The starting design was an antibody Fv set against the ferrous iron transporter FeoA-like domain-containing protein.

Target sequence: MEQSILSELAVKGDCKVLKIAGDRAIKKRLLEMGFVKGTEIYVEKVAPLGDPMELVLKGYHLSLRRDEAKHVFIEKL

Starting design: VH: QVQLVQSGAEVKKPGSSVKVSCKASGGSTDLKFVSISWVRQAPGQGLEWMGGILPGFGTTNYAQKFQGRVTITADESTSTAYMELSSLRSEDTAVYYCARGDLLDDDIVWGQGTTVTVSS VL: DIQMTQSPSSVSTSVGDRVTITCRASQDISDDLAWYQQKPGKAPKLLIYDATSLESGVPSRFSGSGSGTDFTLTISTLQPEDFATYYCQQYYGKIYTFGGGTKVDIK

Modelled complex:
């Protein structure tokens, strides 16, 4: 298993959240979206300009910018 | 400053169950962005993590040793977490602690401990 | 579950000595390791988190080092109040574990 950051995960990649970093505001926003240790994430696609990332987590689809996703530490599955 | 107050000491017979409570008070008692762990310590022995809950996310995790015997729950309306251990036996005699981690501020607070004695 | 092997199990030492305690994880846990101090009848007290970060209010004679699988707690100049039992704890992933503990006693 390999530790990395979500912003670097390839399209169609699967991962599990290990931890989140950043200031309190960034952490709160990520937690509110469901990014907590143990959450599984699938990178469904990336928008045409390479950002944002389109993700599936906890059965929901959501968009996340790479500069937000860099705060999410993951374990590739 | 938040404090964790645990329920009082218990004396139990083998084969029964115990449910220990852990109430947050005195500060931010919200359970939305916190983790609550249960840790026990048998007399003269080390610390043993039993499991934990993320109440705001509805997830629980248990150490393999306790899977099937332990149930951890939380009541956000009363800011209280619970740990229930079933099929008690003498080796379950221990002090049981709760610990609350704040996911935003990385603070941790411990309860005072609850002594559970299992004897026939 | 990730196993944490802590050594030594006990050490007899004197005020002023340097004390070194180690933990080894059964797999790479990055820096997701804490060190706790516990005195009889009391809840554990956090000393070090994220392997090397000193908790607020903890004296600077305590330090942590390591990453991956091998971790060390050092007490540079032992004080009378430092006689206690010390535990490492990993929090990598969703299941946590403690090391077996190290009792630091007066010689």
């Amino acid at each position: 298993m390999e530790q990395s950051i979500l912003s670097e995960l390839a399209v169609k990649g699967d991962c599990k959240v290990l931890k989140i970093a950043g200031d309190r505001a960034i952490k709160k926003r990520l937690l509110e979206m469901g990014f907590v240790k143990g959450t599984e994430i699938y990178v469904e696609k990336v928008a045409p300009l390479g950002d944002p990332m389109e993700l599936v987590l906890k059965g929901y689809h959501l968009s996340l910018r790479r500069d937000e996703a860099k705060h999410v530490f993951i374990e590739k599955l | 400053q938040v404090q964790l107050v645990q329920s009082g000491a218990e004396v139990k017979k083998p084969g029964s169950s115990v449910k220990v409570s852990c109430k947050a008070s005195g500060g931010s008692t919200d359970l939305k962005f916190v983790s609550i762990s249960w840790v026990r310590q048998a007399p003269g022995q080390g610390l043993e993590w039993m499991g934990g809950i993320l109440p705001g996310f509805g997830t629980t995790n248990y150490a393999q040793k306790f899977q099937g015997r332990v149930t951890i729950t939380a009541d956000e309306s009363t800011s209280t977490a619970y740990m229930e251990l079933s099929s008690l036996r003498s080796e379950d005699t221990a002090v049981y602690y709760c610990a609350r981690g704040d996911l935003l501020d990385d603070d941790i607070v411990w309860g005072q401990g609850t002594t559970v004695t299992v004897s026939s | 579950d990730i196993q944490m092997t802590q050594s030594p199990s006990s050490v007899s030492t004197s005020v002023g000595d340097r004390v070194t305690i180690t933990c080894r994880a059964s797999q790479d846990i990055s820096d997701d390791l804490a060190w706790y101090q516990q005195k009889p009848g009391k809840a554990p007290k956090l000393l070090i988190y994220d392997a090397t970060s000193l908790e607020s209010g903890v004296p600077s004679r305590f330090s942590g080092s390591g990453s991956g699988t091998d971790f060390t707690l050092t007490i540079s100049t032992l004080q009378p109040e430092d006689f206690a039992t010390y535990y490492c704890q990993q929090y990598y992933g969703k299941i946590y574990t403690f090391g077996g503990g190290t009792k630091v006693d007066i010689k």

Nothing was measured in a lab: both the structures and the verdict on each change were computed. Numbering runs sequentially along each chain, not by an antibody scheme.

The heavy chain covered a helical patch of the target. Heavy-chain Phe33, Phe57, Leu103 and Leu104 gathered around target Leu31, while heavy-chain Asp105 and Asp106 formed salt bridges with target Arg24 and Lys27. Light-chain Asp31 and Asp32 paired with target Lys19, and light-chain Tyr92 rested on target Leu18. Light-chain Tyr91 and Gly93 made backbone hydrogen bonds to target Lys37. This design was the first reference, the best so far against which a candidate was judged.

What heavy-chain L54G did, basically, was reduce predicted binding. In CDR-H2, Leu54 had only grazed target Val36 and Lys37, yet with glycine the complex could not be placed reliably. So light a contact hardly explains that; perhaps the leucine also supported its loop.

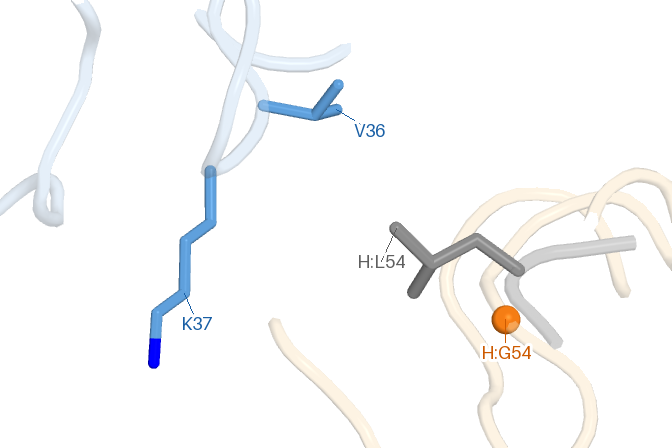
Heavy-chain L54G near target Val36 and Lys37, with the old side chain gray, the new one orange and target residues blue. In every panel, a dashed line is a polar contact in that particular model; some don't hold up in repeat predictions, and the text doesn't count them.

Light-chain Y91F was likely a wash. This CDR-L3 position kept its backbone hydrogen bond to target Lys37, suggesting that the tyrosine hydroxyl contributed little.

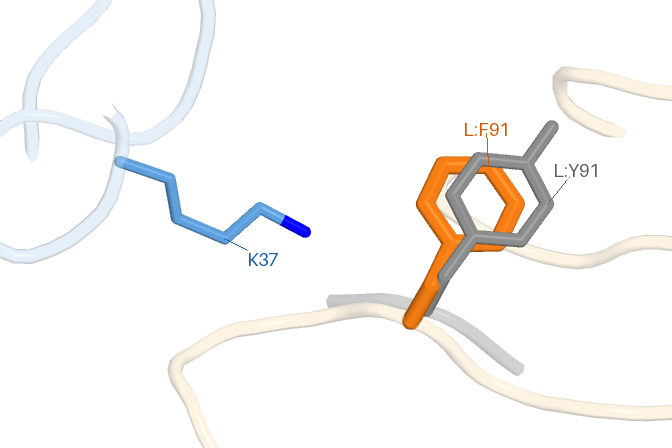
Light-chain Y91F beside target Lys37.

Predicted affinity after light-chain Y91Q improved. The backbone bond again remained, but light-chain Tyr92 added its own to target Lys37, and light-chain Asp50 gained a salt bridge with target Lys19. Replacing the ring with a slimmer, flexible side chain may have let neighboring residues settle. This candidate became the reference.

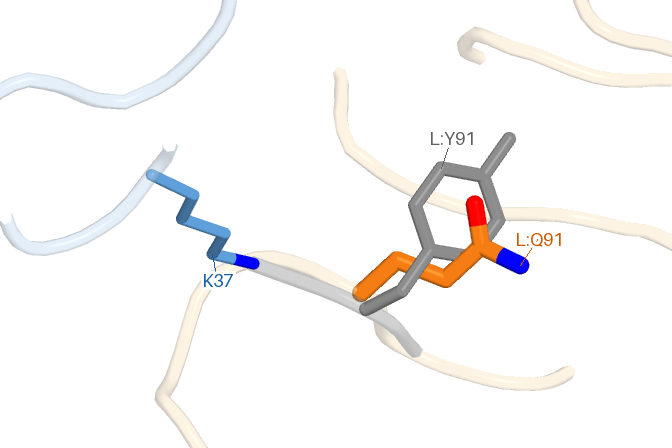
Light-chain Y91Q beside target Lys37.

With heavy-chain L103F, modelled binding was greatly diminished. Leu103, in CDR-H3, had nestled against target Leu31, whereas phenylalanine yielded no dependable docking. Both are hydrophobic, so the likely problem was shape: a broad, rigid ring may not fit where a branched leucine did.

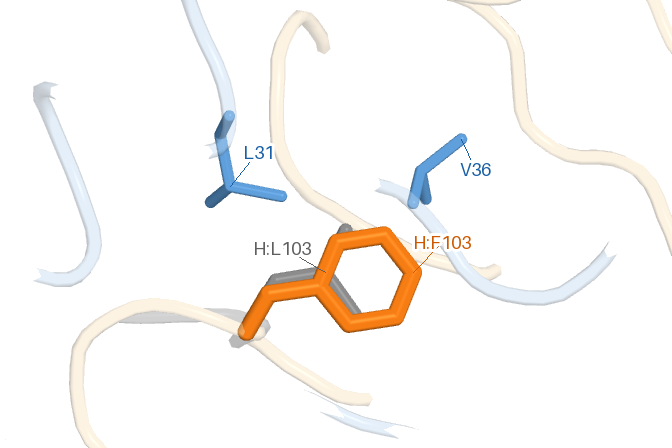
Heavy-chain L103F, laid onto the earlier design's pose, near target Leu31 and Val36.

Upon light-chain Y96L, the complex was predicted to form about as readily. Either side chain at this CDR-L3 position merely brushed target Lys37. The recently gained bonds from light-chain Asp50 and Tyr92 disappeared at no evident cost, a warning against leaning too hard on individual modelled contacts. The reference stayed.

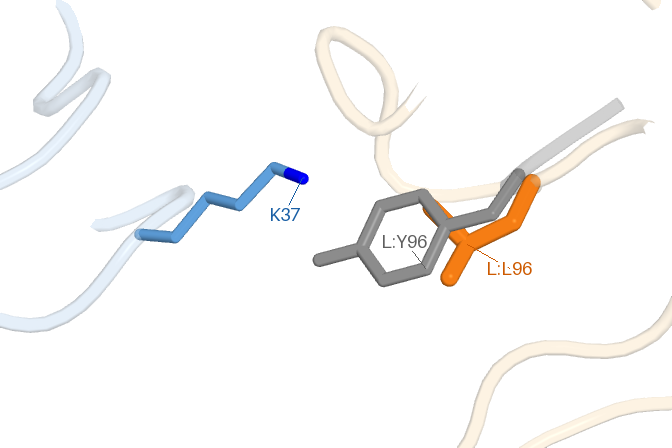
Light-chain Y96L near target Lys37.

Heavy-chain F57Y basically left computed binding as it was. The CDR-H2 phenylalanine had lain against target Leu31 and Val36. Tyrosine kept the Val36 contact and hydrogen-bonded to the backbone of Leu31, apparently an even trade, and the change was not kept.

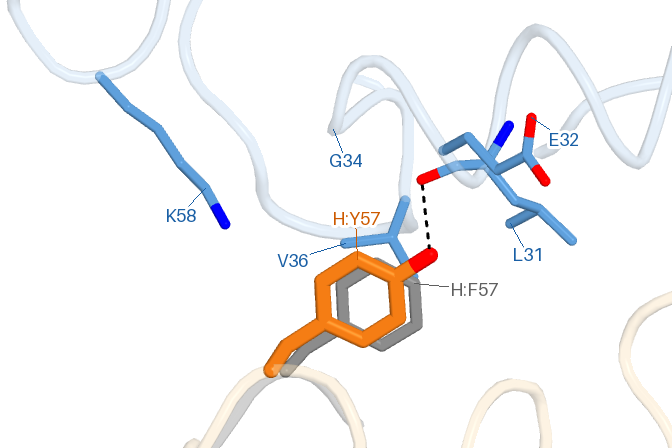
Heavy-chain F57Y near target Leu31, Gly34 and Val36.

Heavy-chain F57Y + light-chain D32F + light-chain Y96L was likely an improvement. Tyr57 and Leu96 behaved as they had singly. In CDR-L1, Phe32 exchanged the aspartate's salt bridge with target Lys19 for packing against Leu18 and Lys19, plausible because lysine has a long hydrocarbon stem. Light-chain Asp31 also lost its bridge to Lys19, while heavy-chain Leu54 settled onto target Val36 and light-chain Tyr92 onto target Glu75. D32F was never tested alone, so the credit belonged to the combination, and all three changes entered the reference.

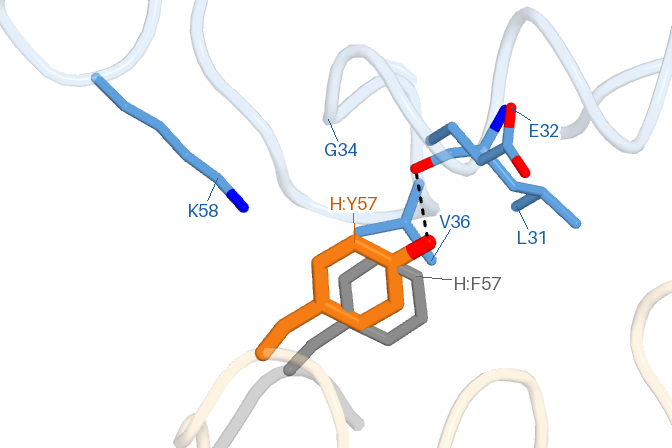
Heavy-chain F57Y, one of this candidate's changes, near target Leu31, Gly34 and Val36.

Expected affinity after light-chain K94D rose. In CDR-L3, Lys94 had touched target Gly38 but held its positive charge close to target Lys16. Aspartate formed a salt bridge with Lys16 instead, presumably turning repulsion into attraction. The change was carried forward.

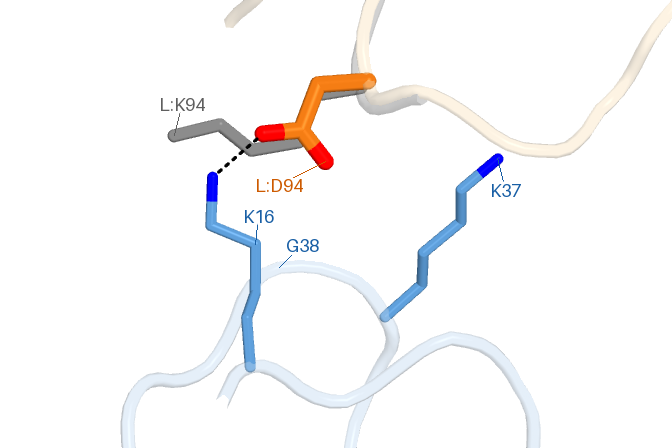
Light-chain K94D near target Lys16, Lys37 and Gly38.

With heavy-chain F33K + light-chain D28M + light-chain D94Y, predicted binding was diminished. In CDR-H1, lysine scarcely reached target Leu31 and Glu32, which Phe33 had covered. In CDR-L1, Met28 traded the aspartate's contact with target Met1 for a backbone hydrogen bond to Gln3. Tyr94 gave up the salt bridge, lying against target Lys16, Leu18 and Gly38 and hydrogen-bonding to Glu75. The binder shifted, and the new contacts apparently did not repay the losses, though no single change could be blamed.

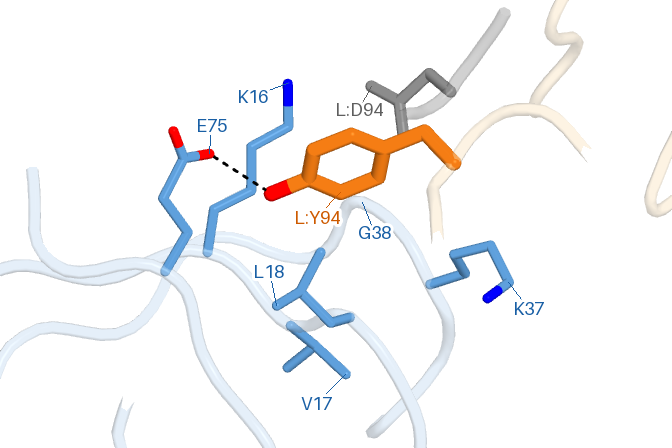
Light-chain D94Y near target Lys16, Leu18, Gly38 and Glu75.

Upon heavy-chain Y57I, the modelled complex formed less readily. Isoleucine still touched target Val36 but lost the tyrosine's contact with Gly34 and its bond to the Leu31 backbone. Light-chain contacts with target Met1 and Gln3 also vanished. Since phenylalanine had served about as well as tyrosine, the ring's reach probably mattered more than the hydroxyl.

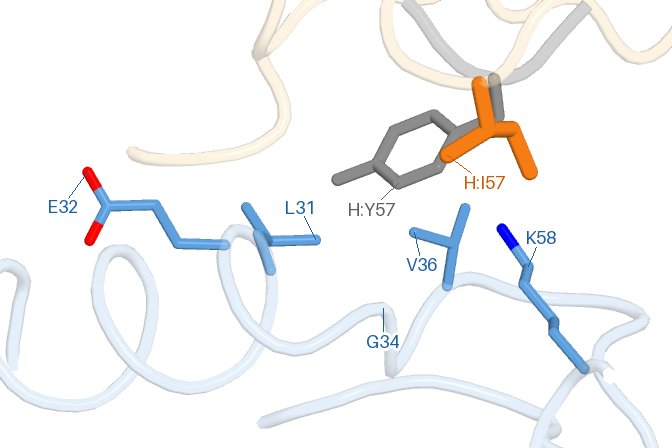
Heavy-chain Y57I near target Leu31, Gly34 and Val36.

What heavy-chain V34T did, basically, was leave predicted binding where it stood. Neither valine nor the similarly sized threonine made lasting contact with the target from this CDR-H1 position. The reference kept valine.

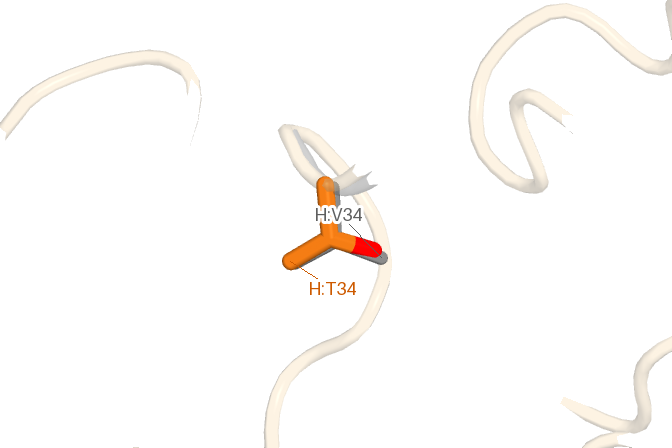
Heavy-chain V34T, with no target residue close enough to draw.

Light-chain S30I was likely a wash. In CDR-L1, the serine's hydrogen bond to target Gln3 gave way to nonpolar contact with the same residue, and light-chain Asp31 lost its bond to Gln3 too. This spot seemed to accept either chemistry, and serine stayed.

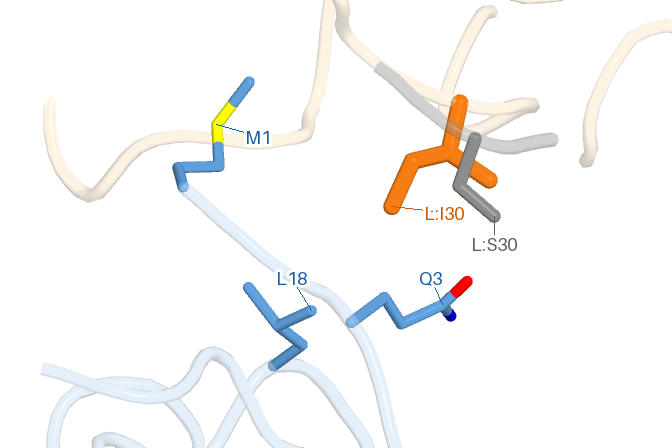
Light-chain S30I near target Met1, Gln3 and Leu18.

Computed affinity after heavy-chain D106F + light-chain Q91Y + light-chain D94L was sharply reduced. Phe106, in CDR-H3, lost the salt bridge to target Lys27 and found no stable replacement. Leu94 abandoned target Lys16 to lean on Lys37 and Gly38. Tyr91 kept the backbone bond but undid an earlier favorable change, and the bridge from light-chain Asp50 to target Lys19 went as well. Leaving these lysines without acidic partners was a plausible cause, though the changes could not be separated.

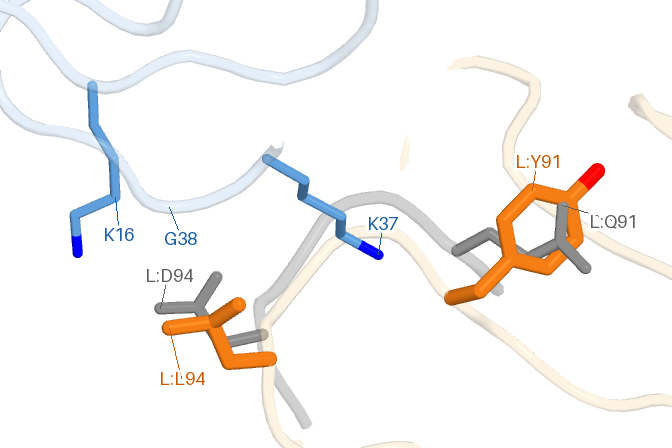
Light-chain D94L + Q91Y near target Lys16, Lys37 and Gly38.

With heavy-chain G101Q, predicted binding was enhanced. Neither residue at this CDR-H3 position touched the target consistently, and heavy-chain Asp105 actually lost its salt bridge to target Arg24. The contacts therefore did not explain the gain, although replacing glycine can restrain a loop. This candidate became the reference.

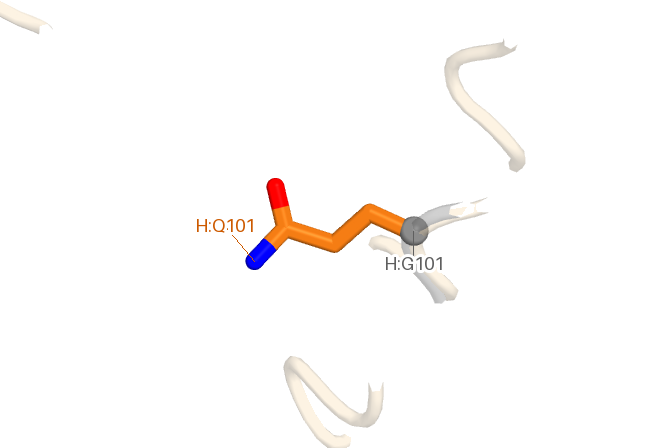
Heavy-chain G101Q, with no target residue close enough to draw.

Upon heavy-chain F33Y, the complex was expected to form about as readily. Tyrosine covered target Leu31 and Glu32 just as phenylalanine had, so the added hydroxyl seemed to offer nothing. The reference kept Phe33.

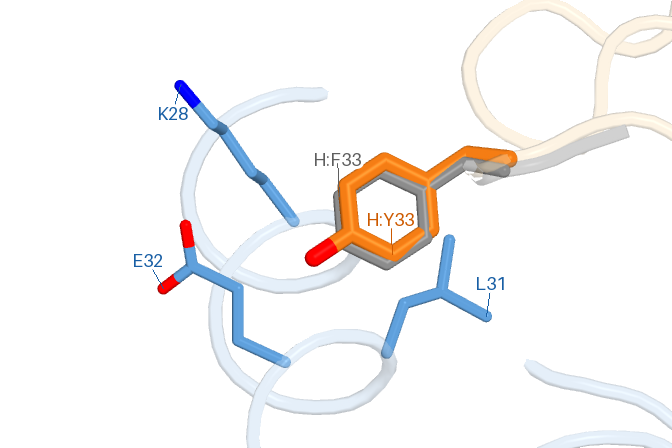
Heavy-chain F33Y near target Lys28, Leu31 and Glu32.

What heavy-chain P55L + light-chain Y92L + light-chain D94L did was cut predicted binding severely. Position 55, in CDR-H2, had no regular target contact before or after. Leu92 lost the tyrosine's packing and hydrogen bond with target Glu75, touching Met1, Gln3, Leu18 and Phe73 instead. Leu94 exchanged the Lys16 salt bridge for contact with target Leu18 and Lys37. The binder moved, and heavy-chain Leu103 and Leu104 both came off target Leu31. That disruption may explain the fall, but it could not be assigned to one change.

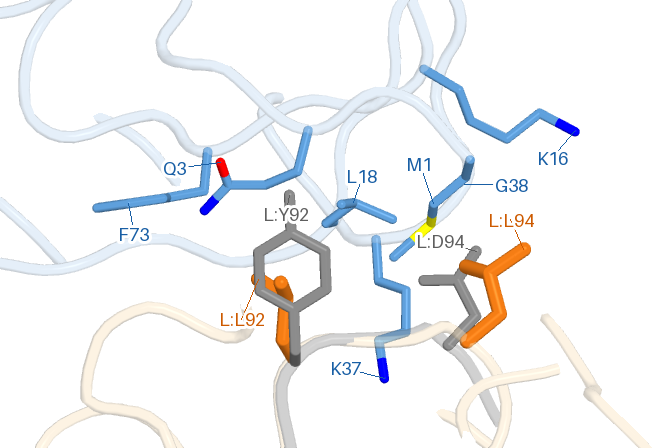
Light-chain Y92L + D94L near target Lys16, Leu18, Lys37 and Phe73, with the old binder laid onto the new pose.

The best design overall was thus the reference carrying heavy-chain F57Y + G101Q and light-chain D32F + Y91Q + K94D + Y96L. It was predicted to bind far better than the start, with a confidently modelled interface.

Final design: VH: QVQLVQSGAEVKKPGSSVKVSCKASGGSTDLKFVSISWVRQAPGQGLEWMGGILPGYGTTNYAQKFQGRVTITADESTSTAYMELSSLRSEDTAVYYCARQDLLDDDIVWGQGTTVTVSS VL: DIQMTQSPSSVSTSVGDRVTITCRASQDISDFLAWYQQKPGKAPKLLIYDATSLESGVPSRFSGSGSGTDFTLTISTLQPEDFATYYCQQQYGDILTFGGGTKVDIK

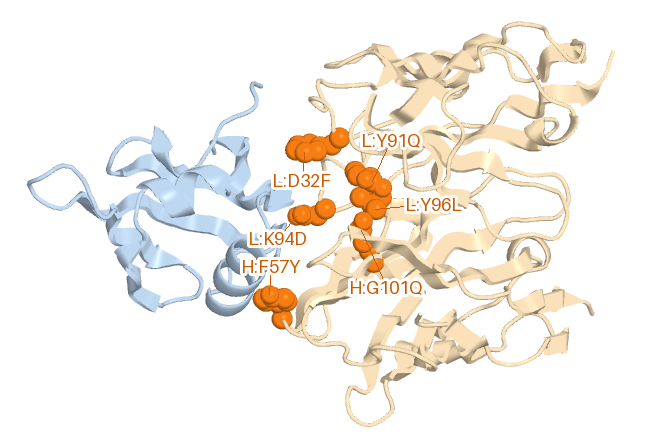
The final complex, with the target pale blue, the binder pale orange and side chains that differ from the start as orange spheres.

For this target, the predictions favored close hydrophobic cover of Leu31 and Val36. That meant leucines at heavy-chain 54, 103 and 104, and an aromatic ring, phenylalanine or tyrosine, at heavy-chain 33 and 57. Target Leu18 was covered by light-chain Phe32 and Tyr92, the latter also hydrogen-bonding to target Glu75.

Around these patches, the favored design offered acids to the target's lysines: light-chain Asp94 to Lys16, light-chain Asp50 to Lys19 and heavy-chain Asp106 to Lys27. Only the first was tested in isolation. Target Lys37 was held by backbone bonds from light-chain 91 and 93, with glutamine preferred to a ring at 91. Glutamine also beat glycine at heavy-chain 101, without directly touching the target.

The predictions argued against glycine at heavy-chain 54, isoleucine at heavy-chain 57, phenylalanine at heavy-chain 103 and a positive charge facing target Lys16. They also disfavored every combination that replaced a lysine-binding aspartate at light-chain 94 with a hydrophobic side chain.